User: The target is amidophosphoribosyltransferase from a Planctomycetota bacterium.

Target sequence: MHTEMPCDAGAIIKCPVCRATQAARQVCRRCSADLALLVRVNNSSLAARRRLAEAVAAGDDVAQARLRRYLRWLHG

Starting minibinder: MEELRKFVKKLPDPEKAKRLEEIVDELEARGEGGLIKNPAEQAVMLKEEAKKNGVDVTEEELAEAFLEVLKEKAENP

The two are predicted to dock like this:
């Protein structure tokens, strides 16, 4: 029962094959799908969000534009 | 699913590319591609579905295709 868990507390991922939710794993605990790419991209997305905040604070328009495009492509 | 079709067209093996394109069409028909916009999730789904159809998409091929699509999206406003 994890209805009160926010979705940020430990790189929790959802397997796109079976939709099982789990802490970041390279192999889905339920269907054994290879999640290595998904885990890597999720970690990169989190880092990109931090770097975006830093780019905004620094006024770095080039970095900001790159990071916004990357995140938009990933998440819509 | 357009990103996955771009990946499939870049494969050097036309028989594998044709098989993968059929698999992409099946995923789209099930509505999974339309509800999932995350390209990494789509790539994982393609790999697993291809395995069911006897087509082995290696992690290296998958990662390379993902990075190529990402580069195109980052450069093309």
């Amino acid at each position: 029962m994890h209805t009160e868990m926010p979705c940020d507390a430990g790189a929790i991922i959802k397997c796109p094959v079976c939709r099982a939710t789990q802490a970041a794993r390279q192999v889905c605990r339920r269907c054994s799908a290879d999640l290595a790419l998904l885990v890597r991209v999720n970690n990169s997305s989190l880092a990109a969000r931090r770097r975006l905040a830093e780019a905004v604070a620094a006024g770095d328009d080039v970095a900001q534009a790159r990071l916004r495009r990357y995140l938009r492509w990933l998440h819509g | 699913m357009e990103e996955l079709r771009k990946f499939v067209k870049k494969l050097p093996d036309p028989e594998k590319a044709k098989r993968l394109e059929e698999i992409v069409d099946e995923l789209e028909a099930r509505g999974e591609g339309g509800l999932i916009k995350n390209p990494a999730e789509q790539a994982v789904m393609l790999k697993e579905e291809a395995k069911k159809n006897g087509v082995d998409v290696t992690e290296e091929e998958l990662a390379e295709a993902f990075l190529e699509v990402l580069k195109e999206k980052a450069e093309n406003p």

All structures and outcomes here are computed predictions, and none has been confirmed by experiment. What does the binder substitution L70->F do?

Reply: It is predicted to leave binding about the same, so the starting design remains the current lead. L70, on helix 4, rests against target Y70 and W73, and phenylalanine meets the same two rings without finding a new partner.

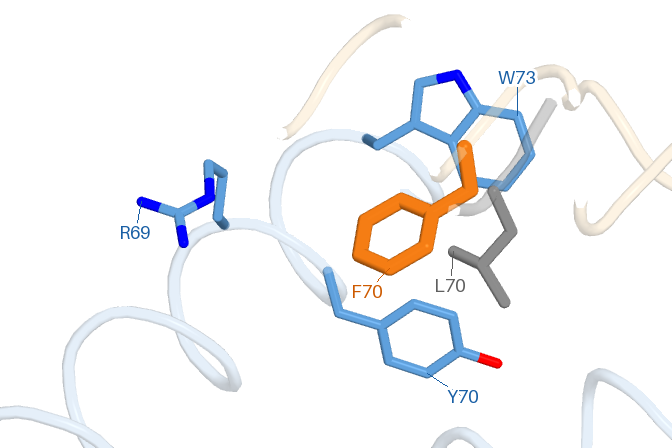
L70->F near target R69, Y70 and W73, with the old side chain gray, the new one orange and target residues blue. Each close-up shows one of several predicted models, with close polar atoms joined by dashes; the text goes by what most predictions agree on, which may be fewer bonds.

User: What about E41->Y?

Reply: This candidate is expected to be a weaker binder and is dropped. E41, on helix 3, lies against target P16. The tyrosine version has no reliable pose, so a poor fit for the bulky ring is only a guess.

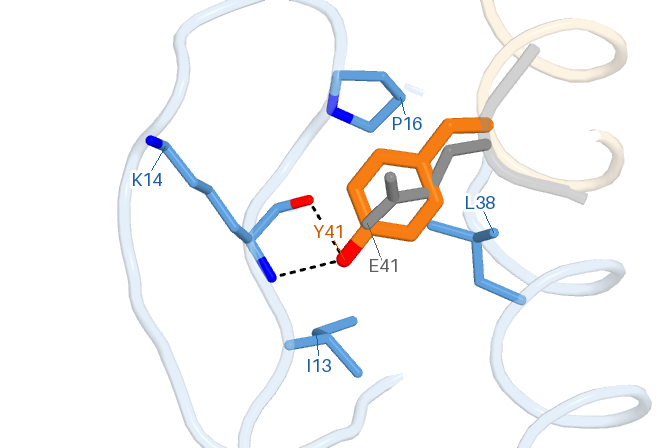
E41->Y near target I13, K14, P16 and L38.

User: And E48->M/F66->M?

Reply: The pair is predicted to impair binding and is not kept. E48, on helix 3, touches target V17 and A33 and hydrogen-bonds to the backbone of target D34. F66, on helix 4, sits against target L37, V41 and W73. Methionine offers neither a carboxylate nor a ring, but the new pose is uncertain and either substitution could be responsible.

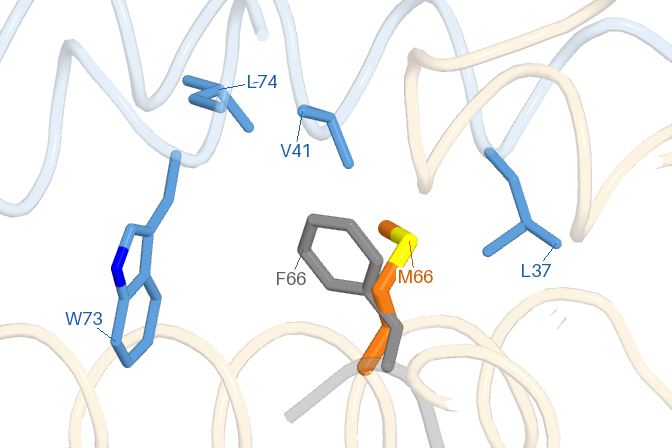
F66->M near target L37, V41, W73 and L74.

User: How does E41->Y/E59->D fare?

Reply: It is less likely to bind, by the model, and the current lead stands. E59, on helix 4, touches target A36 and lies near the like charge of target D34. Aspartate keeps that charge on a shorter side chain. The new contacts cannot be established, and since E41->Y is unfavorable alone, the aspartate's effect is unclear.

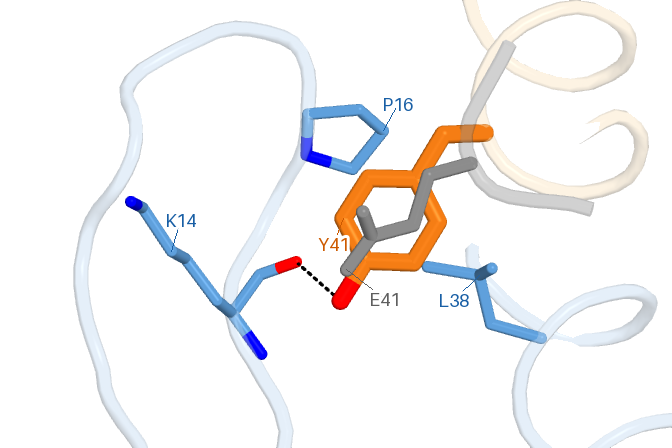
E41->Y near target K14, P16 and L38.

User: What happens with K47->N?

Reply: Weaker binding is expected, so lysine stays. K47, on helix 3, forms a salt bridge with target D34. The candidate cannot be placed with confidence, but a short, neutral asparagine cannot supply that charge pairing, which probably explains the loss.

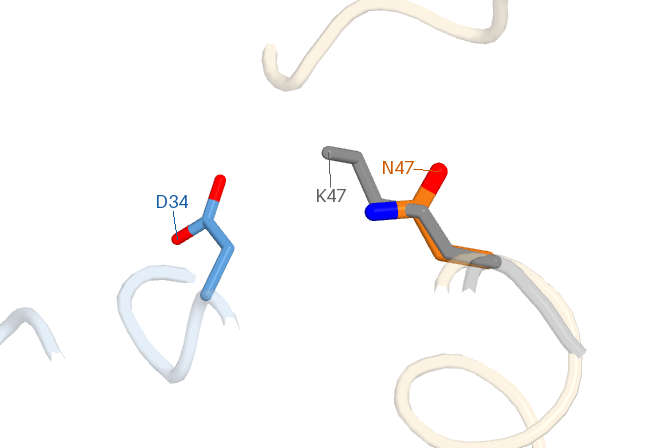
K47->N near target D34.

User: And P39->F/L70->M?

Reply: This candidate is far less likely to bind, by the model, and is discarded. P39, on helix 3, nestles against target W73 and L74, while binder L70 meets target Y70 and W73. Changing both may disrupt the fit around that tryptophan, though there is no dependable pose to show it or to separate the two effects.

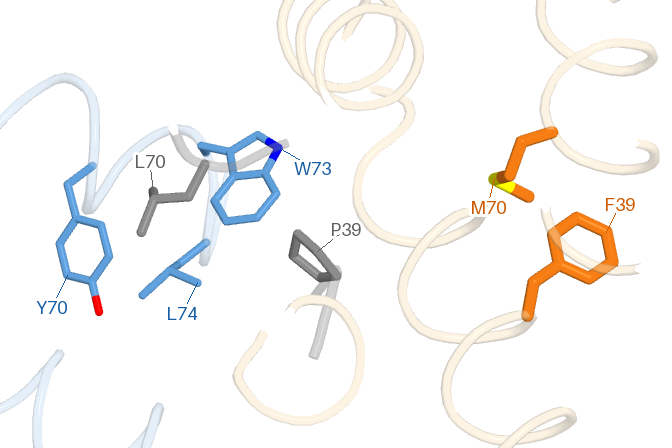
P39->F/L70->M laid onto the earlier design's pose, near target Y70, W73 and L74.

User: What does M45->V do?

Reply: Predicted binding is essentially unchanged, and the substitution is not adopted. Methionine and valine both reach target P16 from helix 3, so a smaller hydrophobic side chain seems sufficient for that contact.

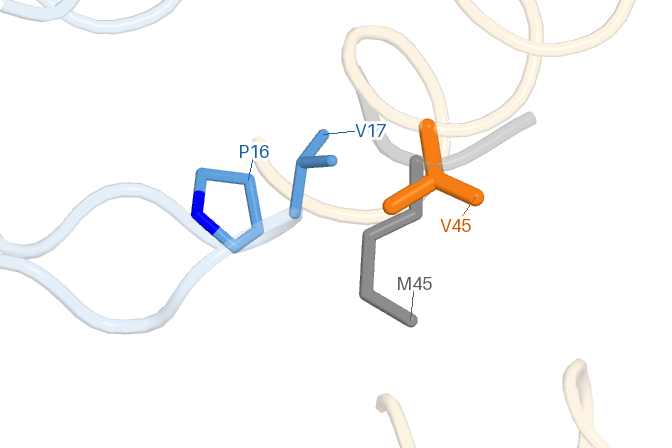
M45->V near target P16 and V17.

User: What about K47->A?

Reply: It is predicted to impair binding and is set aside. Alanine removes the charge that pairs with target D34, and the pose becomes uncertain. Two different neutral replacements now fare worse, suggesting that the salt bridge matters.

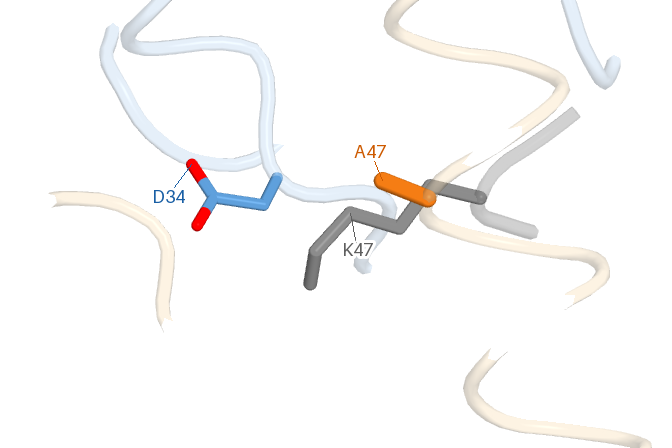
K47->A near target D34.

User: How about F7->I/L67->F?

Reply: This candidate is expected to be a stronger binder and becomes the current lead. Neither original residue touches the target consistently. Now I7, on helix 1, grazes target W73, and F67, on helix 4, lies across target R40, V41 and S44.

Elsewhere, binder N38 gains a hydrogen bond to the backbone of target L74, and binder V44 and E59 reach target L38 and R40, respectively. Binder A40 loses touch with target V41. The added ring plausibly covers unused surface, but neither substitution is tested alone.

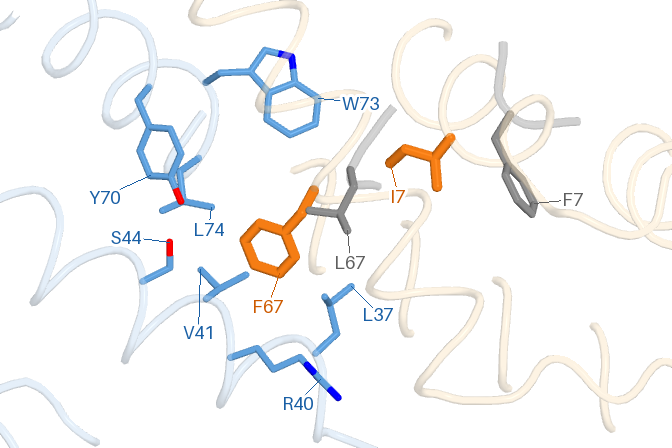
F7->I/L67->F near target L37, R40, V41, S44, Y70, W73 and L74.

User: And N38->E/M45->F?

Reply: The pair is predicted to improve binding, and both are carried forward. Loop residue 38 trades its hydrogen bond to the backbone of target L74 for one to target H75, and also rests against that histidine. Residue 45 shifts from target P16 to V17.

Binder A40 regains target V41 and binder L70 reaches target L74, while binder E59 no longer leans on target R40. Glutamate is a good acceptor for histidine, and phenylalanine suits a nonpolar valine, so either could contribute.

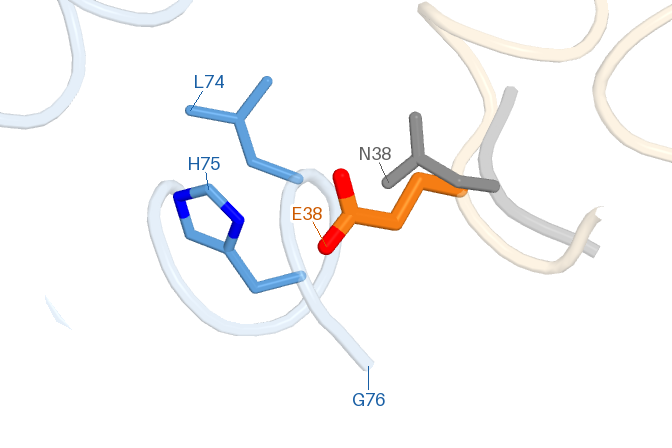
N38->E near target L74, H75 and G76.

User: What does L70->W do?

Reply: It makes the design less likely to bind, by the model, so leucine stays. Tryptophan keeps the contacts with target Y70 and W73 but loses the recently gained one with target L74. Branched leucine may fit this corner better than a broad, rigid ring.

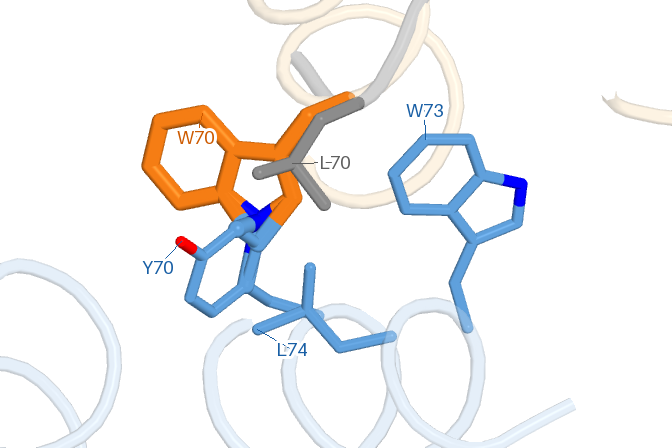
L70->W near target Y70, W73 and L74.

User: What about E3->M/A43->R?

Reply: This is expected to be a much weaker binder and is dropped. E3, on helix 1, touches and hydrogen-bonds to target W73, while A43, on helix 3, just brushes target L37. Methionine would probably forfeit the hydrogen bond, and arginine may force bulk and charge against a hydrophobic surface. With no trustworthy pose, both remain inferences.

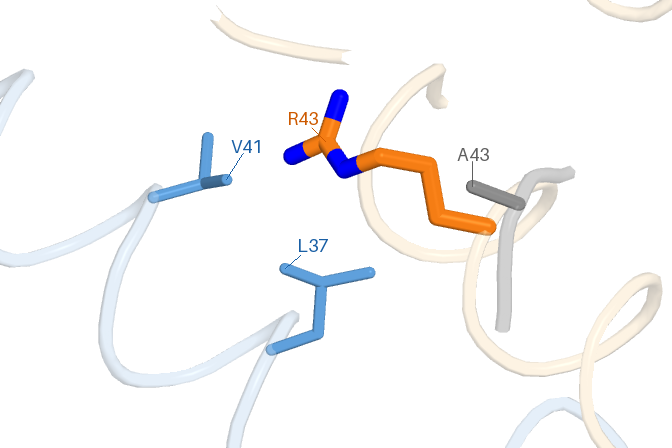
A43->R near target L37 and V41.

User: How does L35->Y/E48->K fare?

Reply: It is about as likely to bind as the current lead, by the model, and is not kept. Loop residue L35 only skims target R19, whereas tyrosine lies against it and hydrogen-bonds to the backbone of target P16. K48 still touches target V17 and A33, but its hydrogen bond moves from the backbone of target D34 to that of C31. Binder A40 also reaches target L37. These extra contacts bring no clear benefit.

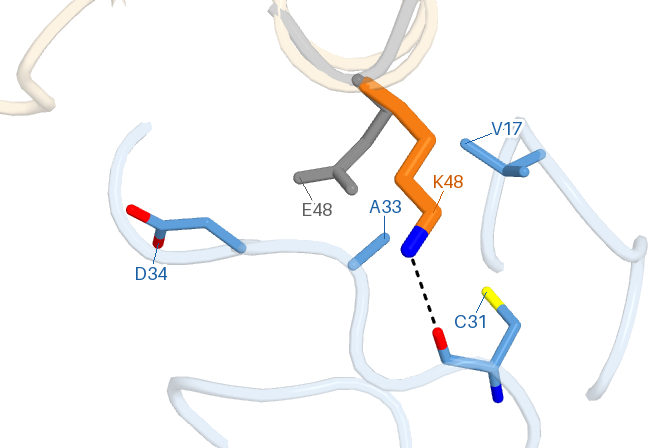
E48->K near target V17, C31, A33 and D34.

User: And E48->D?

Reply: Little change in binding is predicted, so glutamate stays. The shorter aspartate keeps target V17 but loses target A33 and the hydrogen bond to the backbone of target D34. Binder E38 also loses its hydrogen bond to target H75, which suggests that neither bond is essential.

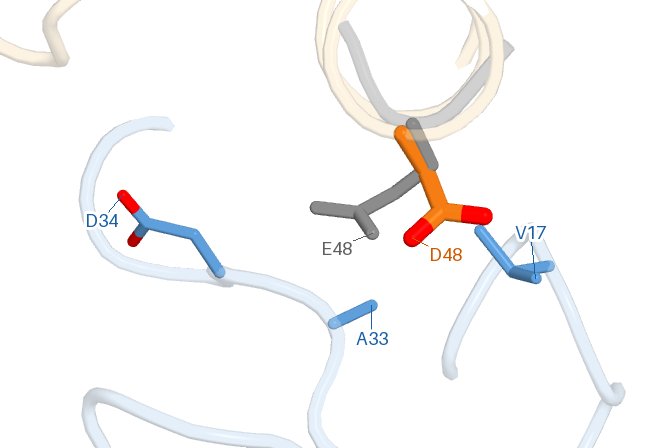
E48->D near target V17, A33 and D34.

User: What happens with K73->E?

Reply: It is predicted to improve binding and joins the current lead. Both side chains lie against target W73 from helix 4. Elsewhere, binder E3 loses its hydrogen bond to target W73, binder A63 its contact with target R40, and binder E75 its salt bridge with target R66. The contacts do not explain the gain, although a negative charge may suit this arginine-rich target helix.

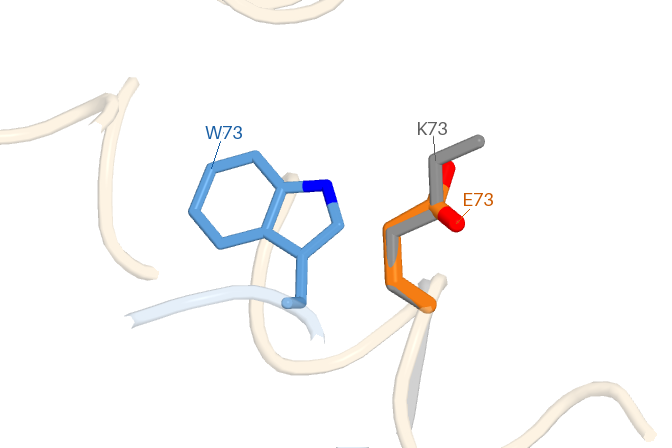
K73->E near target W73.

User: How about I36->L?

Reply: This candidate is more likely to bind, by the model, and takes over as the current lead. In the binder's loop, isoleucine hardly reaches target P16, whereas leucine settles against it. The two are the same size, so the position of the branch probably accounts for the closer fit.

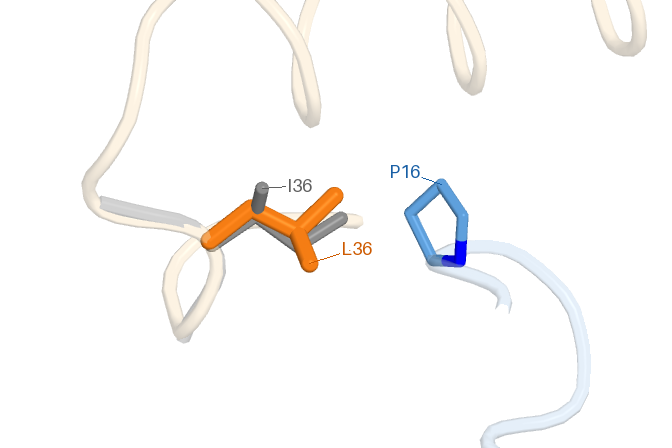
I36->L near target P16.

User: What does E38->R do?

Reply: It is predicted to impair binding severely and is not kept. Arginine still touches target H75, but hydrogen-bonds to the backbone of target L74 instead of to the histidine. The decline comes even though binder V44, A63 and F67 gain contacts with target L38, R40 and S44, respectively. Because E48->D loses the histidine bond with little effect, reversed charge or added bulk is a likelier cause than that bond alone.

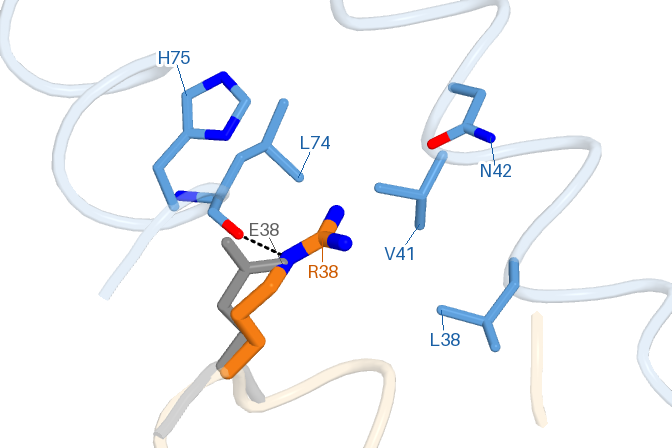
E38->R near target L38, V41, N42, L74 and H75.

User: And L70->Y?

Reply: A much weaker binder is expected, so the current lead stands. Tyrosine keeps target Y70 and W73 but, like tryptophan, loses target L74. Binder A74 also parts from target Y70. The polar hydroxyl may be poorly accommodated here, and phenylalanine may have been tolerated because it lacks that group and the starting leucine had no contact with target L74 to lose.

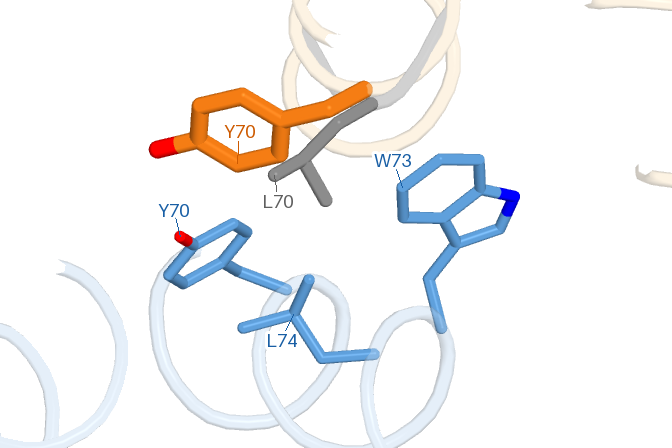
L70->Y near target Y70, W73 and L74.

User: Which design is best overall, and what does this target want from a binder?

Reply: The best carries F7->I/I36->L/N38->E/M45->F/L67->F/K73->E. It is expected to be a far stronger binder than the starting design, and its interface is modelled with confidence.

Final sequence: MEELRKIVKKLPDPEKAKRLEEIVDELEARGEGGLLKEPAEQAVFLKEEAKKNGVDVTEEELAEAFFEVLKEEAENP

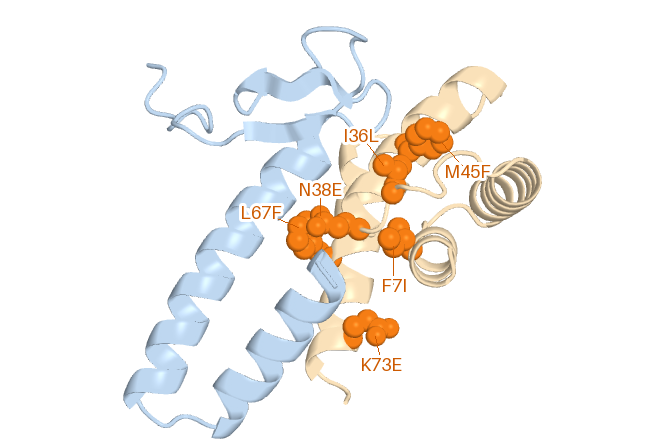
The final complex, with the target pale blue, the binder pale orange and side chains that differ from the start as orange spheres.

The predictions favor well-fitted hydrophobic cover over target L37, V41, Y70, W73 and L74. Binder I7, P39, F66, V69 and L70 gather around target W73, binder L62 meets target L37, and binder F67 extends the cover to target R40 and V41. At target P16 and V17, they favor leucine at binder position 36, alongside E41, V44 and a nonpolar residue at 45.

Among charged binder residues, they favor lysine at 47 to pair with target D34, glutamate at 38 beside target H75, and glutamate at 73. Position 48 appears more tolerant.

They disfavor neutral replacements for binder K47, arginine at 38, tyrosine at 41, and tryptophan or tyrosine at 70. Replacing binder E3, P39, A43 or F66 also looks risky, though that evidence comes only from paired substitutions. Across these candidates, suitable shape and charge appear to matter more for predicted binding than simply adding contacts.